Edits to a nanobody against a Burkholderia mallei nuclease

The target was the putative pre-16S rRNA nuclease of Burkholderia mallei.

Target sequence: MSAALSRDATLLAFDYGEKRIGVAVGNLLTRTARALVIVRNLNREHRFKAVGELIAEWKPDALVVGLPLHPDGAPHEMTQRAMRFGNQLNGRFNLPVSWVDERYSSVEARAGLRARGDAADRVDAEAARVILQQYLDGLPDHHEFN

Starting nanobody, numbered sequentially: EVQLVESGGGLVQPGGSLRLSCAASGFSFDLYAMSWVRQAPGKGLEWVADIFNDGSGKYYVDSVKGRFTISRDNAKKSLYLQMNSLRAEDTAVYYCARAFAAGGDPAAIDHRGQGTLVTVSS

Here is the predicted structure of the unmutated complex.
Amino acid sequence: MSAALSRDATLLAFDYGEKRIGVAVGNLLTRTARALVIVRNLNREHRFKAVGELIAEWKPDALVVGLPLHPDGAPHEMTQRAMRFGNQLNGRFNLPVSWVDERYSSVEARAGLRARGDAADRVDAEAARVILQQYLDGLPDHHEFN
Amino acid sequence: EVQLVESGGGLVQPGGSLRLSCAASGFSFDLYAMSWVRQAPGKGLEWVADIFNDGSGKYYVDSVKGRFTISRDNAKKSLYLQMNSLRAEDTAVYYCARAFAAGGDPAAIDHRGQGTLVTVSS
Repeated sequence: MSAALSRDATLLAFDYGEKRIGVAVGNLLTRTARALVIVRNLNREHRFKAVGELIAEWKPDALVVGLPLHPDGAPHEMTQRAMRFGNQLNGRFNLPVSWVDERYSSVEARAGLRARGDAADRVDAEAARVILQQYLDGLPDHHEFN
Repeated sequence: EVQLVESGGGLVQPGGSLRLSCAASGFSFDLYAMSWVRQAPGKGLEWVADIFNDGSGKYYVDSVKGRFTISRDNAKKSLYLQMNSLRAEDTAVYYCARAFAAGGDPAAIDHRGQGTLVTVSS
């Protein structure tokens, strides 16, 4: 008898962009996400080689991809590209992919980085952390009553 | 296992130069941003510099801008810090660190080496 994911499962999350992919790592036990790396999105071979190396190192049990939606929830061009990327992750690496609505997280991540004067690449990596943290915060509490 | 080994520290007079090196192993070095951080005697960790995984972005704490240069060689899995115009306040143990992409925060470091001591004294 096994659960689909262990309660200490490791997750990688992705903020897919045309030029850069932000990556974060988190854990179901701690329910805490951390920014990890920025991957340059040069071409298909480059991005999936880099993702494959991250998966080999971190051995995630599941993946999370942000969906950049219009404020009213309507999809736009980057939404379709992010969905294709997530489907390719599932197909290439045989890992389940969950989706997170990015509308809130990008504003908060950018505000924090503007206060520090950070480059846009750092904003993208923080956005991946916020995406994963939002996912973790939305999971039901499975602990018993005390 | 991630390993980071620093070298190149020593005693130097004010105005002098040193070049620190860091040998990395046990991970895909070319995927990670890398940092130099330092700890002066009796002080906490201070972030010094970051470099992006491909070397394209370099960032420095204000106190070292124009004097220090971070660089990397991904083929050799090595990180470097060229330190020029050294001052007494640069005296510290210097650590090579693998950092999360949101650099500039010492709490974002997941691994660091044992460090190399730099002493700037007359």

All structures and binding outcomes described here were computed, and none was measured.

The first variant was p.Asp54Gln/p.Ala101Phe/p.Gly103Gln. Binder Asp54 had formed a salt bridge with target Arg40, Ala101 a backbone hydrogen bond with target Leu36, and Gly103 a glancing contact with target Arg122. With these edits, predicted binding appeared greatly diminished. No reliable pose emerged, so the loss could not be assigned to any one edit.

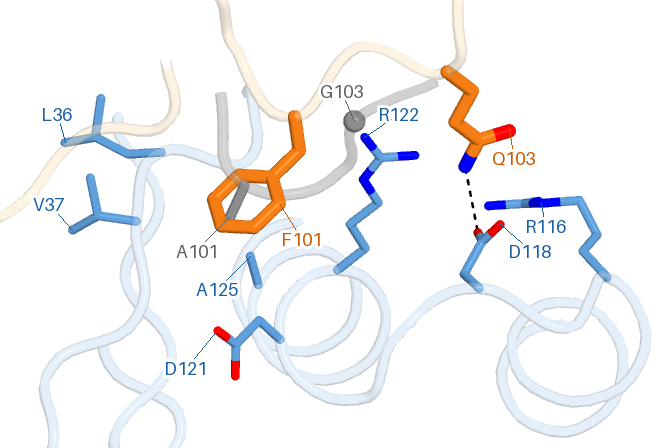
Edits p.Ala101Phe/p.Gly103Gln near target Leu36 and Arg122, with old side chains gray, new ones orange and target residues blue. In every panel, a dashed line is a polar contact in that particular model; some don't hold up in repeat predictions, and the text doesn't count them.

The edit p.Arg98His replaced a CDR3 arginine that paired with target Glu57. The modelled interface was far less stable, with no dependable pose. Histidine, shorter and mostly uncharged, probably could not sustain the salt bridge.

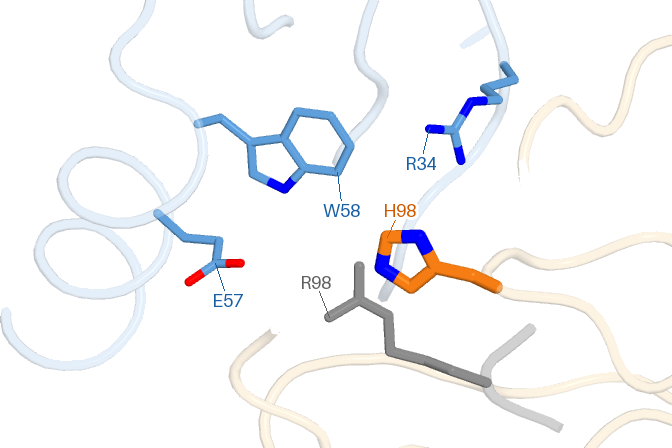
Edit p.Arg98His with target Arg34, Glu57 and Trp58.

In p.Gly103Tyr, an aromatic residue replaced the CDR3 glycine that brushed target Arg122. The binder was predicted to bind better and became the parent sequence, the basis for further edits. Tyr103 lay against target Arg116 and Glu126, suggesting that its ring covered surface beyond the reach of glycine.

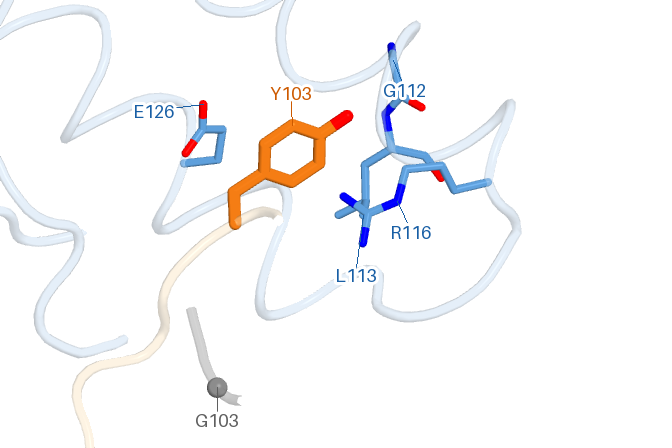
Edit p.Gly103Tyr with target Leu113, Arg116 and Glu126, the old binder overlaid on the new pose.

Next came p.Gly57Ser/p.Ala101Gly/p.Ala102Phe. Binder Gly57 had lacked a steady contact, Ala101 had bonded to the backbone of target Leu36, and Ala102 had grazed target Ala35 and Arg122. The variant was predicted to perform on par with the parent sequence, which was retained. Gly101 made backbone hydrogen bonds to target Leu36 and Ala125, and Phe102 met target Leu113 and Asp124. Losses elsewhere, including the salt bridge from binder Asp50 to target Arg122, may have offset these gains.

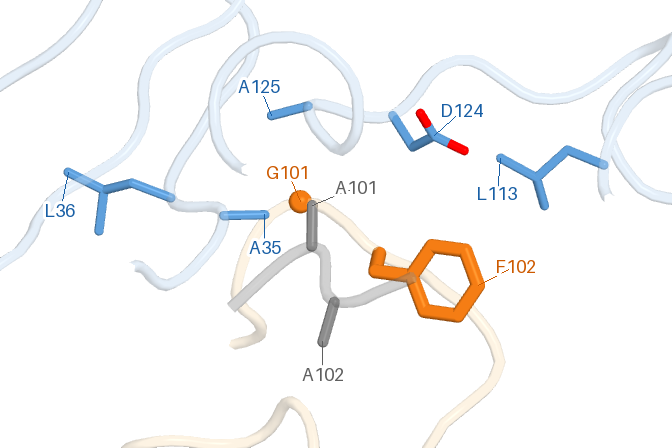
Edits p.Ala101Gly/p.Ala102Phe with target Leu36, Leu113, Asp124 and Ala125.

The variant p.Gly57Ser/p.Phe100Leu/p.Ala102Phe repeated two of those edits and changed binder Phe100, which had rested against target Val25, Arg34, Ala35, Leu36 and Trp58. Predicted binding appeared slightly enhanced, and all three edits were carried forward. In a shifted pose, Ser57 hydrogen-bonded to target Asp121, while Phe102 packed against target Arg122 and made a backbone hydrogen bond with it. Leu100 kept only target Leu36, so the new contacts with the target loop may have compensated for its smaller footprint.

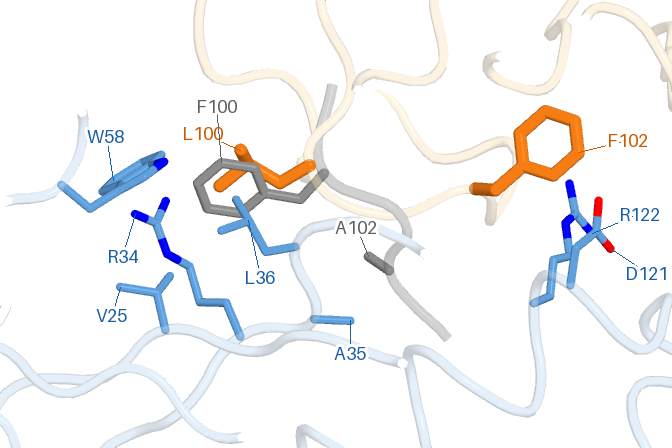
Edits p.Phe100Leu/p.Ala102Phe with target Arg34, Leu36, Trp58 and Arg122.

The edits p.Ala101Gly/p.Phe102Ile/p.Tyr103Ser changed CDR3 residues that had, respectively, grazed target Ala35 and Leu36, held target Arg122 and hydrogen-bonded to target Glu126. The modelled interface was slightly less stable. Gly101 stayed in light contact, Ile102 turned to target Leu113 and Glu126, and Ser103 bonded to target Asp118 and Arg122. These contacts perhaps did not quite replace those of the aromatic residues.

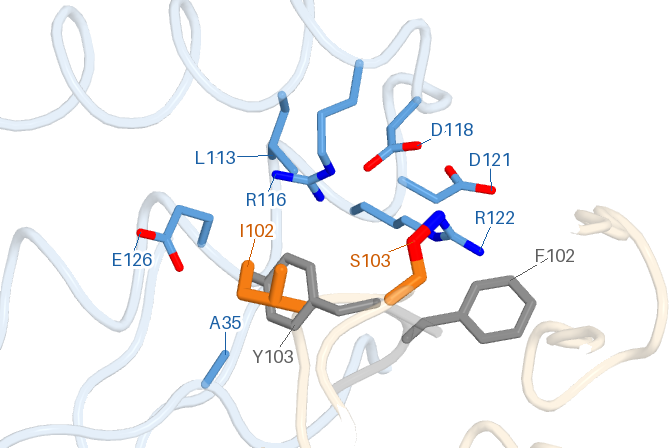
Edits p.Phe102Ile/p.Tyr103Ser with target Leu113, Asp118, Arg122 and Glu126.

On its own, p.Tyr103Pro replaced the tyrosine bonded to target Glu126. The binder was expected to bind worse. Pro103 made a backbone hydrogen bond to target Arg116, but binder Asp50 and Asp54 lost their salt bridges to target Arg122 and Arg40. Proline may have constrained CDR3 in a way that disturbed the seating of CDR2.

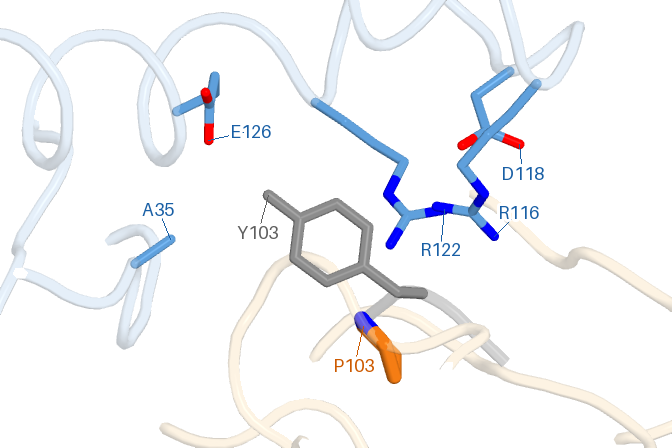
Edit p.Tyr103Pro with target Arg116, Arg122 and Glu126.

The variant p.Phe52Gly/p.Tyr103Pro/p.Ala107Asp combined that proline with edits at binder Phe52, which had lain against target Ile38 and Asp121, and Ala107, which had no steady partner. Its predicted performance about matched the parent sequence, and it was not adopted. Pro103 packed against target Arg122, which Gly52 only brushed, and Asp107 made a backbone hydrogen bond to target Arg34. The companion edits apparently offset the cost of proline.

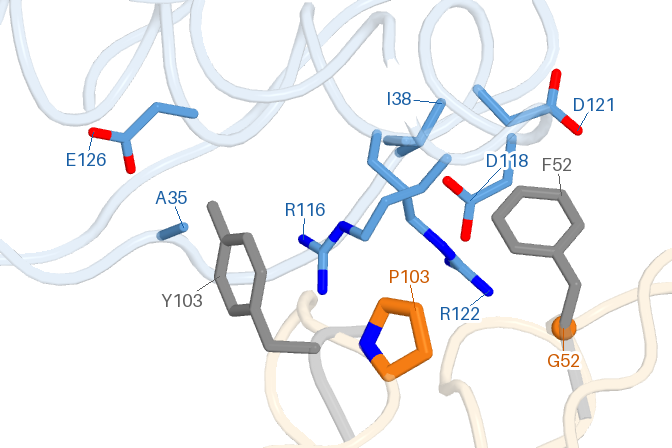
Edits p.Phe52Gly/p.Tyr103Pro with target Ile38, Asp121, Arg122 and Glu126.

In p.Phe27Arg/p.Ser28Asn/p.Leu100Ile, the edits spanned CDR1 and CDR3. Binder Phe27 had grazed target Glu57, Ser28 had hydrogen-bonded to target Glu53, and Leu100 had rested on target Leu36. Computed binding appeared sharply diminished. Without a trustworthy pose, the contacts offered no explanation.

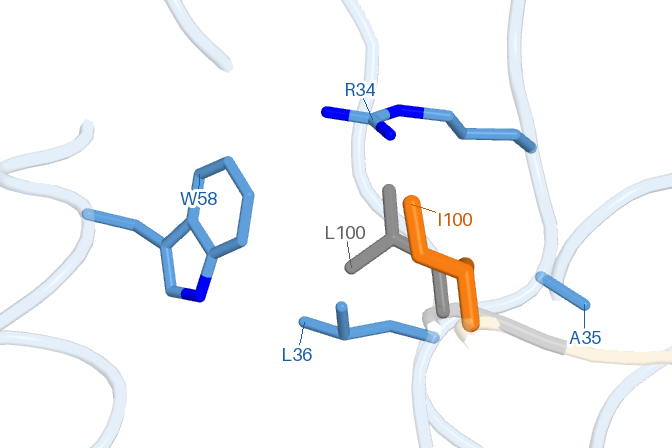
Edit p.Leu100Ile with target Arg34, Ala35, Leu36 and Trp58.

The edits p.Leu100Phe/p.Ala101Gly/p.Tyr103Gly altered two binder residues beside target Leu36 and the tyrosine bonded to target Glu126. The interface was predicted to be less stable. Phe100 regained broad packing and Gly101 bonded to the backbone of target Leu36, but Gly103 made only faint contacts. Binder Ser28 and Asn53 also lost hydrogen bonds to target Glu53 and Ile38. Together with the missing tyrosine, this plausibly outweighed the gains.

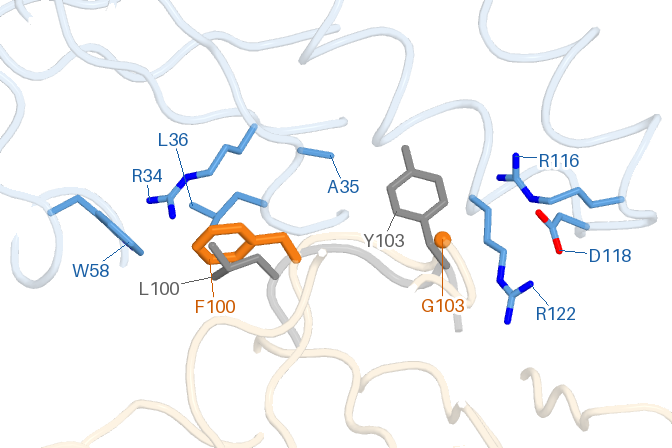
Edits p.Leu100Phe/p.Tyr103Gly with target Leu36, Trp58, Arg116 and Arg122.

The variant p.Phe52Ser/p.Leu100Ile/p.Tyr103Pro replaced the side chains contacting target Ile38 and Asp121, Leu36, and Glu126, respectively. It was predicted to bind about as well as the parent sequence, which stayed. Ser52 skimmed target Asp121, Ile100 lay along target Arg34 to Leu36, and Pro103 met target Arg122. Proline was again tolerated alongside a small residue at binder position 52, hinting that the two sites were coupled.

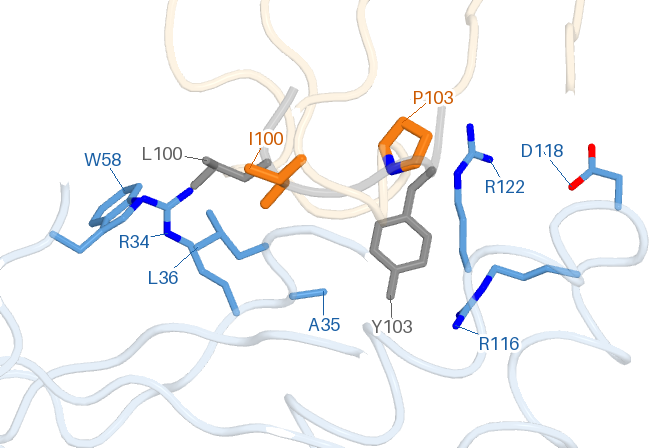
Edits p.Leu100Ile/p.Tyr103Pro with target Arg34, Leu36 and Arg122.

In p.Asn53Asp/p.Leu100Ile/p.Tyr103Pro, the same CDR3 edits accompanied a change at binder Asn53, which had hydrogen-bonded to the backbone of target Ile38. In the prediction, this variant performed worse than the parent sequence. Asp53 gained a salt bridge with target Arg40 but sat near the like charge of target Asp121, and binder Phe102 released target Arg122. Repulsion and loss of the amide donor may have contributed, as may proline with binder Phe52 still present.

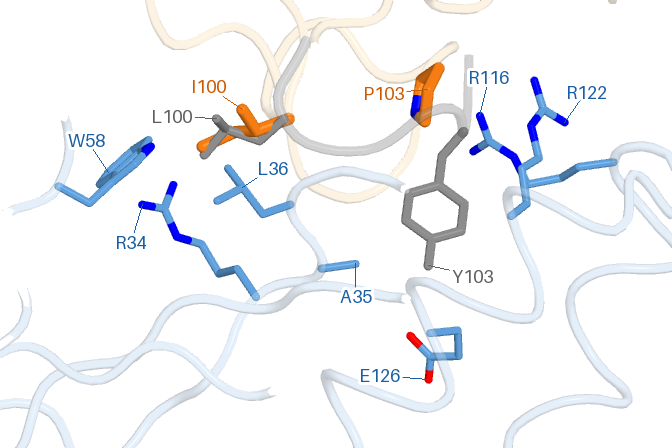
Edits p.Leu100Ile/p.Tyr103Pro with target Leu36, Arg116 and Glu126.

The single edit p.Leu100Ile exchanged the leucine on target Leu36 for its isomer. Predicted binding appeared greatly diminished. Ile100 touched target Arg34 and Leu36, while binder Asp54 lost its salt bridge to target Arg40. These changes hardly explained so large a drop. Branching nearer the backbone may have strained the loop, but only in some contexts, since isoleucine had been tolerated with binder Ser52 and Pro103.

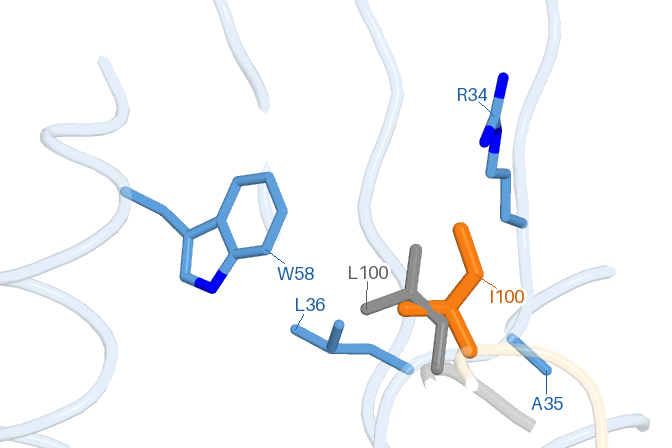
Edit p.Leu100Ile beside target Arg34, Ala35, Leu36 and Trp58.

The edits p.Asp50Glu/p.Arg98Tyr/p.Tyr103Glu changed the binder's salt-bridge partners for target Arg122 and Glu57 and its hydrogen-bond partner for target Glu126. The computed interface was far less stable, and no pose was credible. Losing binder Arg98 was a likely cause, given the histidine variant, although the other edits could have contributed.

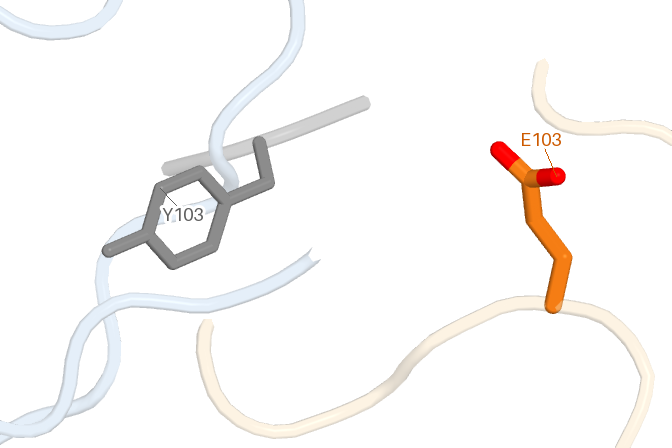
Edit p.Tyr103Glu, with the old binder overlaid on the new pose.

The variant p.Ala33Ser/p.Ala101Gly/p.Ala107Ser changed three binder alanines. Ala101 had lightly touched target Ala35 and Leu36, and the others had no steady contact. The binder was predicted to bind slightly better and became the parent sequence. Contacts at these sites were unchanged and did not explain the gain, which might have reflected loop conformation.

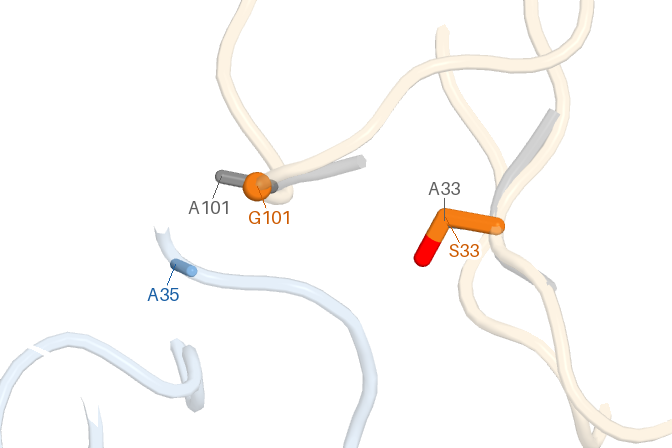
Edits p.Ala33Ser/p.Ala101Gly with target Ala35.

Next was p.Leu31Val/p.Arg98Lys/p.Leu100Gln. Binder Leu31 had nestled against target Ala50 and Leu54, Arg98 had paired with target Glu57, and Leu100 had covered target Arg34 and Leu36. Predicted performance fell far below that of the parent sequence, with no reliable pose. Reduced hydrophobic packing or the different reach of lysine could have been responsible.

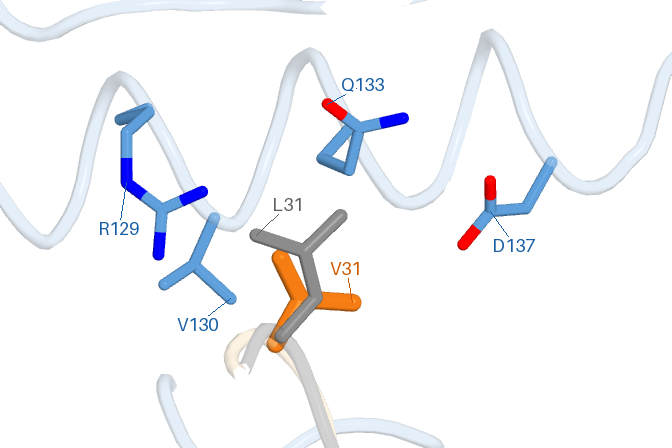
Edit p.Leu31Val with target Arg129, Val130, Gln133 and Asp137, the old binder overlaid on the new pose.

The edits p.Leu31Val/p.Phe52Met/p.Asn53Met changed the same leucine and two CDR2 residues engaging target Ile38, one by packing and one by a hydrogen bond to its backbone. Modelled binding appeared much diminished. No convincing pose formed. Valine may have been too short to reach the target helix, and methionine lacks the hydrogen-bond donor of asparagine, but neither edit was tested alone.

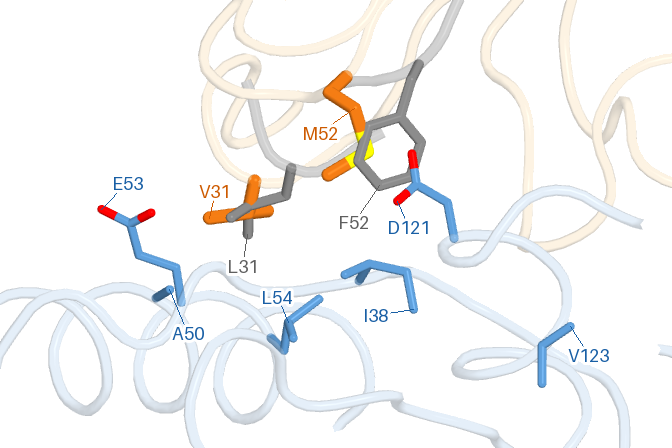
Edits p.Leu31Val/p.Phe52Met with target Ile38, Ala50, Leu54 and Asp121.

The best design overall carried p.Ala33Ser/p.Gly57Ser/p.Phe100Leu/p.Ala101Gly/p.Ala102Phe/p.Gly103Tyr/p.Ala107Ser. It was predicted to bind far better than the starting nanobody, with moderate confidence in its interface.

Final sequence: EVQLVESGGGLVQPGGSLRLSCAASGFSFDLYSMSWVRQAPGKGLEWVADIFNDGSSKYYVDSVKGRFTISRDNAKKSLYLQMNSLRAEDTAVYYCARALGFYGDPSAIDHRGQGTLVTVSS

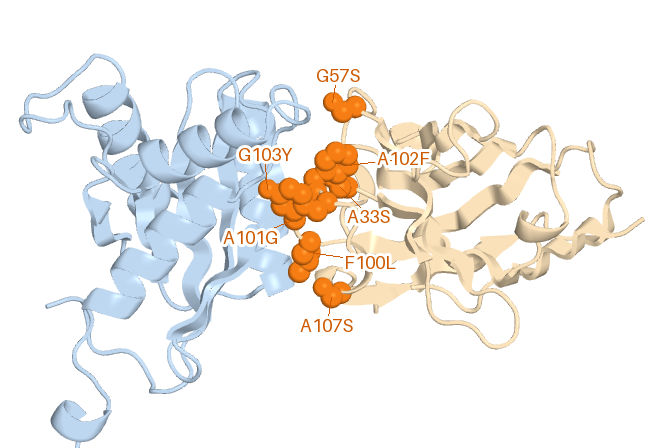
The final complex, with the target pale blue, the binder pale orange and side chains that differ from the start as orange spheres.

The predictions favored a binder that held both the target helix spanning Ala50 to Trp58 and the target strand around Leu36. On the helix, binder Arg98 supplied a positive charge for target Glu57, Leu31 a hydrophobic side chain for target Ala50 and Leu54, Tyr32 hydrogen bonds for target Glu57 and Trp58, and Ser28 one for target Glu53. On the strand, binder Leu100 covered target Arg34 and Leu36, while the polar Asn53 and aromatic Phe52 engaged target Ile38, although Phe52 was dispensable in some combinations. Binder Tyr59 leaned on target Arg122. Tyrosine at binder position 103 gave the only gain traced to a single edit, though it was not among the final model's main contacts.

The predictions disfavored replacing binder Arg98 and introducing Ile100 or Pro103 alone. Variants that shortened binder Leu31 or replaced Asn53 or Asp54 also fared poorly, although each carried other edits as well.